Scientist: The target is a DUF2442 domain-containing protein from Sphingobacteriales: MALFTSRKQQKDIKVTFNNGLLHVEADGKTTAYPLDWYPALQNATEEERADWTLTTTGIRFNKLDVDFLL

The starting design is an 80-residue minibinder: SSEEEEVRAIIKAGKKILNKYMKKIESEEEKRELKKDFASAIGEAMQSESAEEFAEILTKKMPKILAKAKKFIKKSKKNN

A model of the two together, with the target as the first chain:
């Protein structure tokens, strides 16, 4: 039985938005970025928030041109 | 809940402090590193069971982050 509660996952990376924070889970560790630092992401649609890809150094939100180190 | 509101206030306070240091740093790469360090500290503090414990964990982690920020400020001023 497999239950998934993620909005989007790639290669064991989970990205969620909650309480004004961007949560990024990778390798059992969680980082939680205040969205106030990233207005484009704070004001983004659900589609834009889901449209991210893995980069060499982390993740990038494609249409917003915003990235985060992992 | 009031615990969630307290946690948000604690995060906002820590962010405000770090922003003051980051305003003096020109390197976007160095600022990104500090933002990641802060985000990692929040992530670890999220394991807490109360806003008080959250604040204690973050307070313990902030000095190292600010020390790194101070090093970046000194480096930014001295490079020619």

Where do they meet?

Colleague: The structures and binding changes here are all computed predictions, not observations. The target offers a strand running from Thr30 to Pro34, a helix bearing Asp36 and Trp37, and nearby Leu21, Asp67, Leu69 and Leu70. The binder's helix 2 lies along the strand and, together with helix 1, gathers side chains around target Trp37.

Scientist: The first step is G43M. Binder Gly43, in helix 2, only grazes target Thr30 and Ala32. Would this mutation hurt how the binder sticks?

Colleague: Yes, it's predicted to hurt badly. No reliable bound arrangement emerges, so there are no new contacts to describe. Probably the helix lies too close to the strand to fit a long side chain. The starting sequence remains our working design.

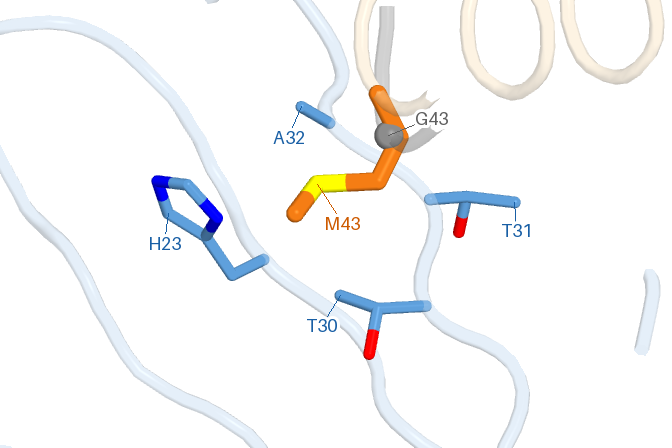
G43M is shown with target His23, Thr30, Thr31 and Ala32, with the old side chain gray, the new one orange and target residues blue. The close-ups each come from a single predicted structure, whose polar contacts are dashed; some don't hold up in repeat predictions, and the text doesn't count them.

Scientist: Binder Arg8, in helix 1, brushes target Asn19. If we make R8K, do we lose affinity?

Colleague: No, predicted affinity is kept. Lysine lightly touches target Met1 and Asn19, and exchanging positive side chains at such a loose contact plausibly matters little. With no gain, Arg8 stays.

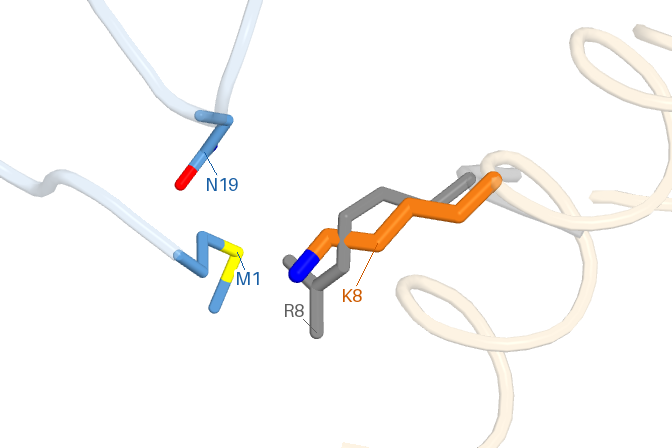
R8K is shown with target Met1 and Asn19.

Scientist: In binder helix 2, Lys35 rests against target Trp37, while Ser40 skims target Thr30 and Thr31. Is K35Y/S40E expected to increase affinity?

Colleague: No; a large decrease is expected, and the binder has no dependable placement. A rigid ring could crowd the tryptophan, or glutamate could fit poorly against the strand, but their effects can't be separated. Neither is kept.

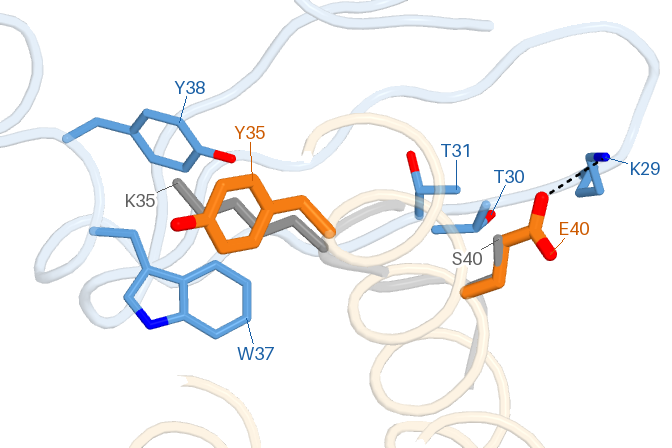
K35Y/S40E is shown with target Lys29, Thr30, Thr31, Trp37 and Tyr38.

Scientist: Binder Glu44, in helix 2, just reaches target Thr30. How does E44R stack up against the working design on binding?

Colleague: Roughly level, in the prediction. Arginine makes the same faint contact, and binder Ile42 loses its packing against target Pro34. Charge seems unimportant at this marginal position. Glu44 stays.

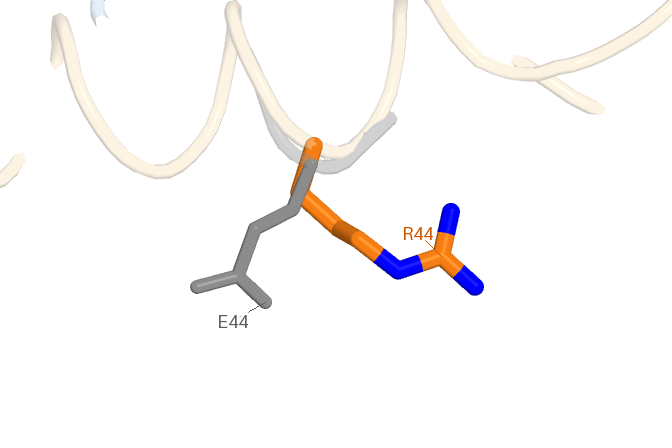
E44R is shown, with no target residue close enough to draw.

Scientist: Binder Ala39, in helix 2, nestles against target Ala32 and Tyr33, and its backbone hydrogen-bonds to that of Ala32. True or false: relative to the working design, A39L would favor binding.

Colleague: False; it's predicted to disfavor binding strongly, with no trustworthy complex. A hydrogen bond between backbones needs the chains close together, which likely leaves room for a methyl group but not for leucine. Ala39 stays.

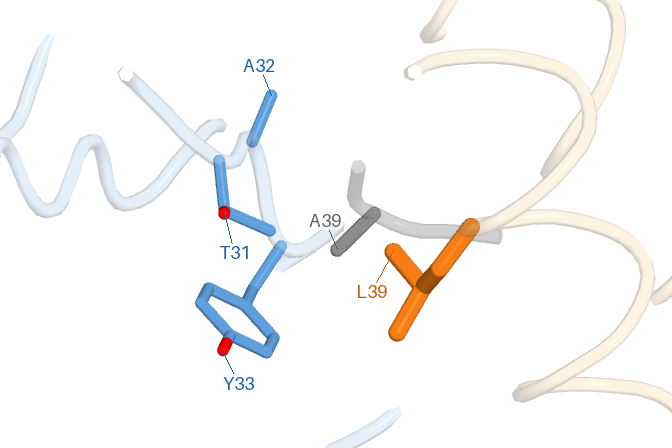
A39L is shown with target Thr31, Ala32 and Tyr33.

Scientist: Back to binder Gly43 and its light touch on target Thr30 and Ala32. Would G43S hurt how the binder sticks?

Colleague: Yes, it's predicted to hurt a great deal. Serine lies against target Thr30 and Thr31 and hydrogen-bonds to Thr30, including its backbone. Those contacts look helpful and don't explain the result. Perhaps burying a hydroxyl costs more in lost bonds to water than it recovers. The mutation is dropped.

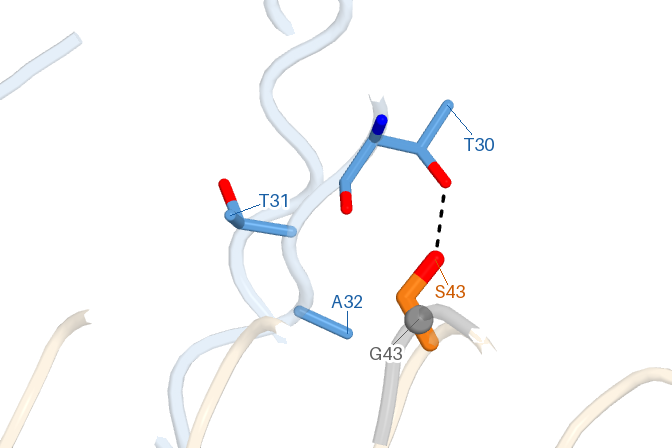
G43S is shown with target Thr30, Thr31 and Ala32.

Scientist: Binder Lys35 leans on target Trp37. If we make K35I, do we lose affinity?

Colleague: Yes, predicted affinity falls sharply. Isoleucine touches target Tyr33 and Trp37. Binder Ile11 and Met46 gain contact with target Pro34 and Leu21, respectively, but binder Lys15 and Leu18 stop packing against target Asp36 and Trp37. A side chain branched near the backbone may disturb how the helices settle around the tryptophan. Lys35 stays.

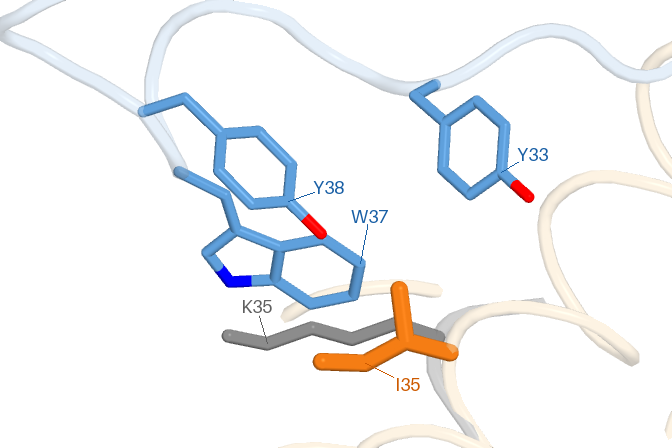
K35I is shown with target Tyr33, Trp37 and Tyr38.

Scientist: Take that same lysine against target Trp37. Is K35M expected to increase affinity?

Colleague: No; a decrease is expected, though a milder one than with isoleucine. Methionine contacts target Trp37 and Tyr38. Binder Ile11 picks up target Pro34, while binder Ala39 loses its packing against target Ala32. An unbranched chain probably mimics lysine better, yet lacks the positive charge, which can interact favorably with an aromatic ring. Lysine is retained.

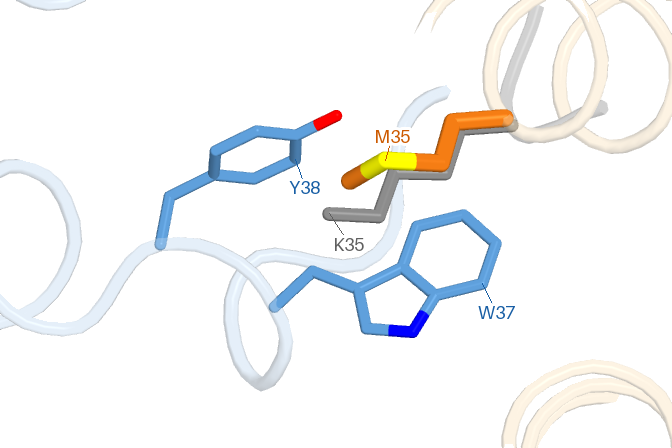
K35M is shown with target Trp37 and Tyr38.

Scientist: Binder Phe38, in helix 2, sits against target Pro34 and Trp37. How does F38Y compare with the working design on binding?

Colleague: They're predicted to be roughly level. Tyrosine keeps both contacts, suggesting that the ring does the work and the hydroxyl adds little. Elsewhere, the salt bridge from binder Arg32 to target Asp67 disappears. Phe38 stays.

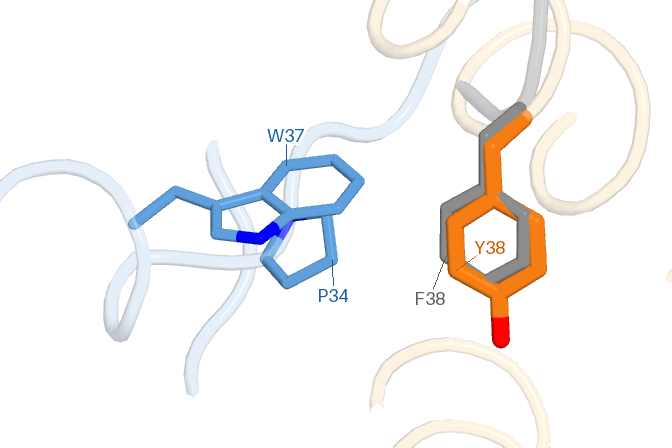
F38Y is shown with target Pro34 and Trp37.

Scientist: Binder Glu5, in helix 1, has no steady target contact, and binder Gly43 grazes target Thr30 and Ala32. True or false: E5L/G43A would favor binding.

Colleague: False; predicted binding is about the same. Leucine also finds no lasting partner, while alanine fits against target Thr30 and Thr31. Binder Ile11 gains target Pro34, and binder Met46 gains target Leu21. A small nonpolar group seems tolerable at position 43, unlike a long or polar one, but extra contacts need not mean improvement. The pair isn't carried forward.

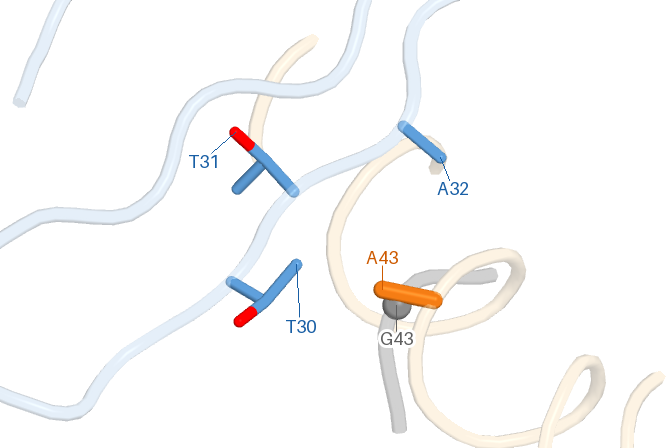
G43A is shown with target Thr30, Thr31 and Ala32.

Scientist: Binder Ala39 has its backbone bond to target Ala32 and its packing against Ala32 and Tyr33. Would A39V hurt how the binder sticks?

Colleague: Yes, it's predicted to hurt severely. The binder shifts, with valine touching target Thr31 and Tyr33 and its backbone bonding to Thr31 instead. Binder Arg8, Lys12 and Gly43 find new contacts, but binder Arg32 loses target Asp67 and Leu69, and binder Lys36 also loses Leu69. Even valine appears too bulky for the original fit, so alanine stays.

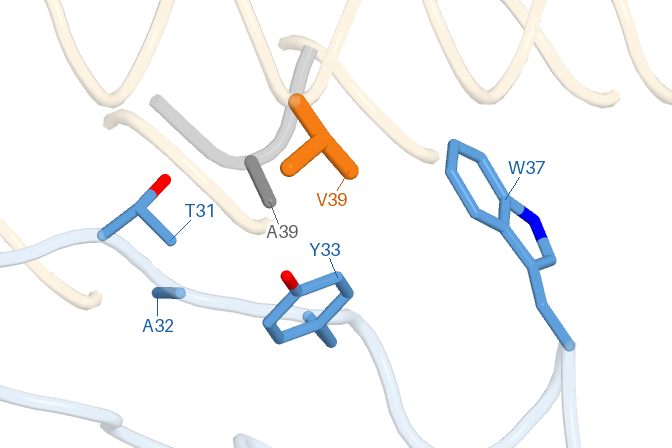
A39V is shown with target Thr31, Ala32, Tyr33 and Trp37.

Scientist: In helix 2, binder Lys36 lies against target Leu69 and Leu70 and hydrogen-bonds to the Leu70 backbone. Binder Ile42 covers target Ala32 and Pro34. If we make K36R/I42P, do we lose affinity?

Colleague: Yes, computed affinity falls steeply, and no convincing complex forms. Proline is a natural suspect, since it lacks the backbone NH that a helix uses for hydrogen bonding, but arginine could contribute too. Both are discarded.

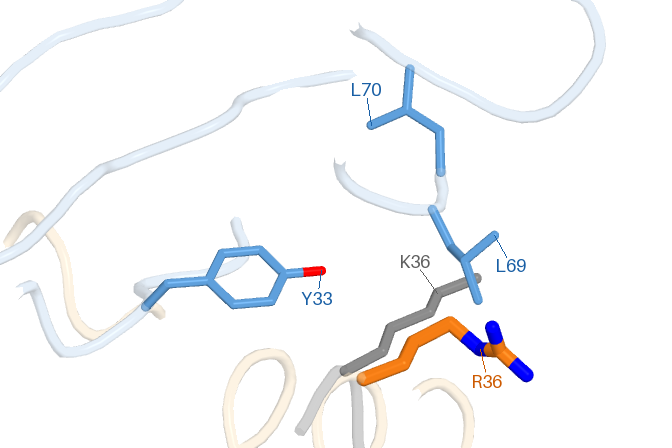
K36R is shown with target Tyr33, Leu69 and Leu70, with the variant laid onto the earlier design's pose.

Scientist: Binder Glu44 has only that faint contact with target Thr30. Is E44M expected to increase affinity?

Colleague: No; no real change is expected. Methionine makes no persistent contact with the target. As with arginine, the side chain probably sits too far out to matter, and Glu44 stays.

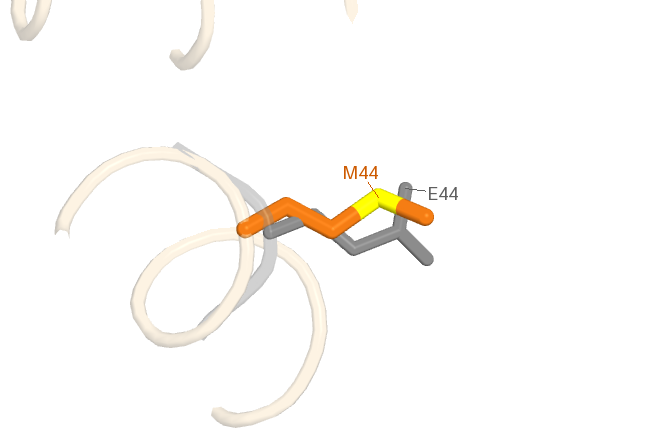
E44M is shown, with no target residue near enough to draw.

Scientist: Binder Arg32, in helix 2, forms a salt bridge with target Asp67 and rests on target Leu69. Binder Gly43 brushes target Thr30 and Ala32. How does R32M/G43A stack up against the working design?

Colleague: Ahead of it on predicted binding, so both mutations enter the working design. Methionine lies across target Asp67, Phe68 and Leu69, and alanine meets target Thr30 and Thr31. Binder Ile11 and Met46 again gain target Pro34 and Leu21. Nonpolar packing may be worth more here than a salt bridge, which must compete with water. The level result for E5L/G43A hints that methionine matters, but neither mutation appears alone, so the credit belongs to the pair.

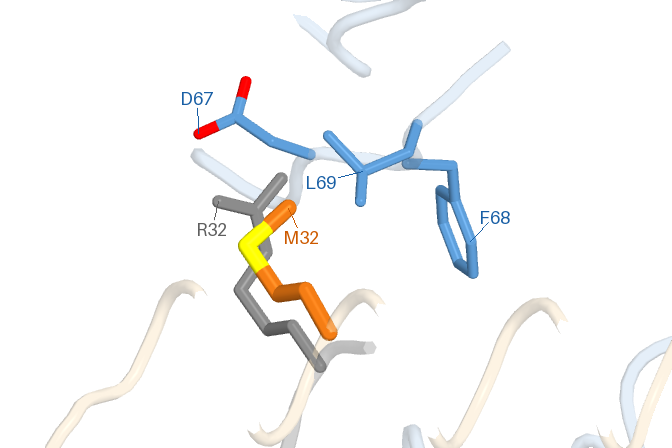
R32M is shown with target Asp67, Phe68 and Leu69.

Scientist: Binder Lys15, in helix 1, contacts target Pro34, Asp36 and Trp37, with a salt bridge to Asp36. True or false: relative to the new working design, K15V would favor binding.

Colleague: True, by the prediction, and it's carried forward. Valine keeps target Pro34 and Trp37 while giving up Asp36. Those two rings likely prefer a nonpolar neighbor enough to outweigh the lost charge pair.

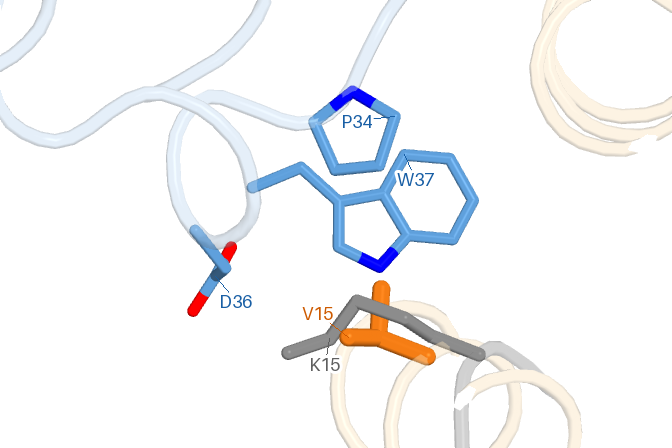
K15V is shown with target Pro34, Asp36 and Trp37.

Scientist: Binder Val15 now sits against target Pro34 and Trp37. Would V15M hurt how the binder sticks?

Colleague: No, it's predicted to help, actually, and it's kept. Methionine holds both contacts and reaches target Asp36, although binder Ile11 loses target Leu21. It plausibly combines lysine's reach with valine's nonpolar character.

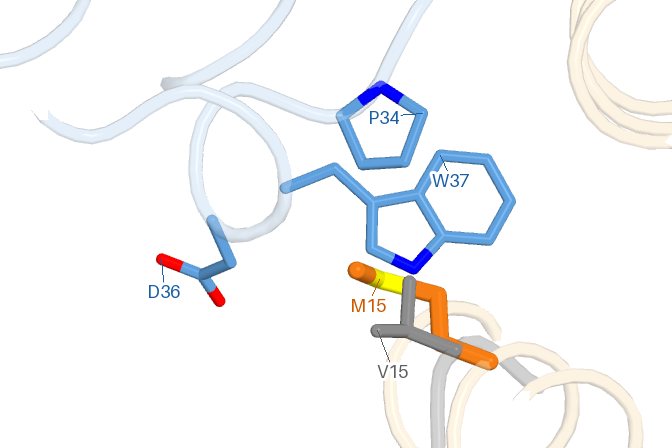
V15M is shown with target Pro34, Asp36 and Trp37.

Scientist: Which design comes out best overall?

Colleague: The one carrying K15M/R32M/G43A, which has a confidently modelled interface and is predicted to bind far better than the start: SSEEEEVRAIIKAGMKILNKYMKKIESEEEKMELKKDFASAIAEAMQSESAEEFAEILTKKMPKILAKAKKFIKKSKKNN

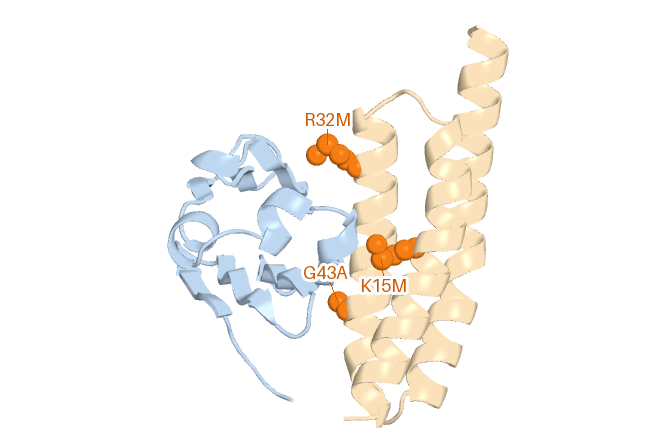
The whole final complex is shown with the target pale blue, the binder pale orange and the side chains changed by K15M/R32M/G43A as orange spheres.

Scientist: So what does this target want from a binder?

Colleague: The predictions favor a largely nonpolar cradle around target Pro34 and Trp37. Binder Met15 and Phe38 touch both, Ile11 and Ile42 cover the proline, and Leu18, Met22 and Lys35 flank the tryptophan, which also hydrogen-bonds to binder Asn19. Of the residues tried, long, nonpolar methionine does best at position 15, and either phenylalanine or tyrosine serves at 38. Position 35 prefers lysine, so making every contact hydrophobic is no recipe.

Along the target strand from Thr30 to Tyr33, they favor small binder residues: alanine at 39, preserving the bond between backbones, and alanine or glycine at 43. Near target Leu69, they favor binder Met32, at least alongside Ala43, with binder Lys36 still bonding to the backbone of target Leu70.

The mutations at binder positions 5, 8 and 44 seem to offer little. The predictions argue against extra bulk at 39, a long or polar side chain at 43, losing the lysine at 35 and, probably, proline within helix 2.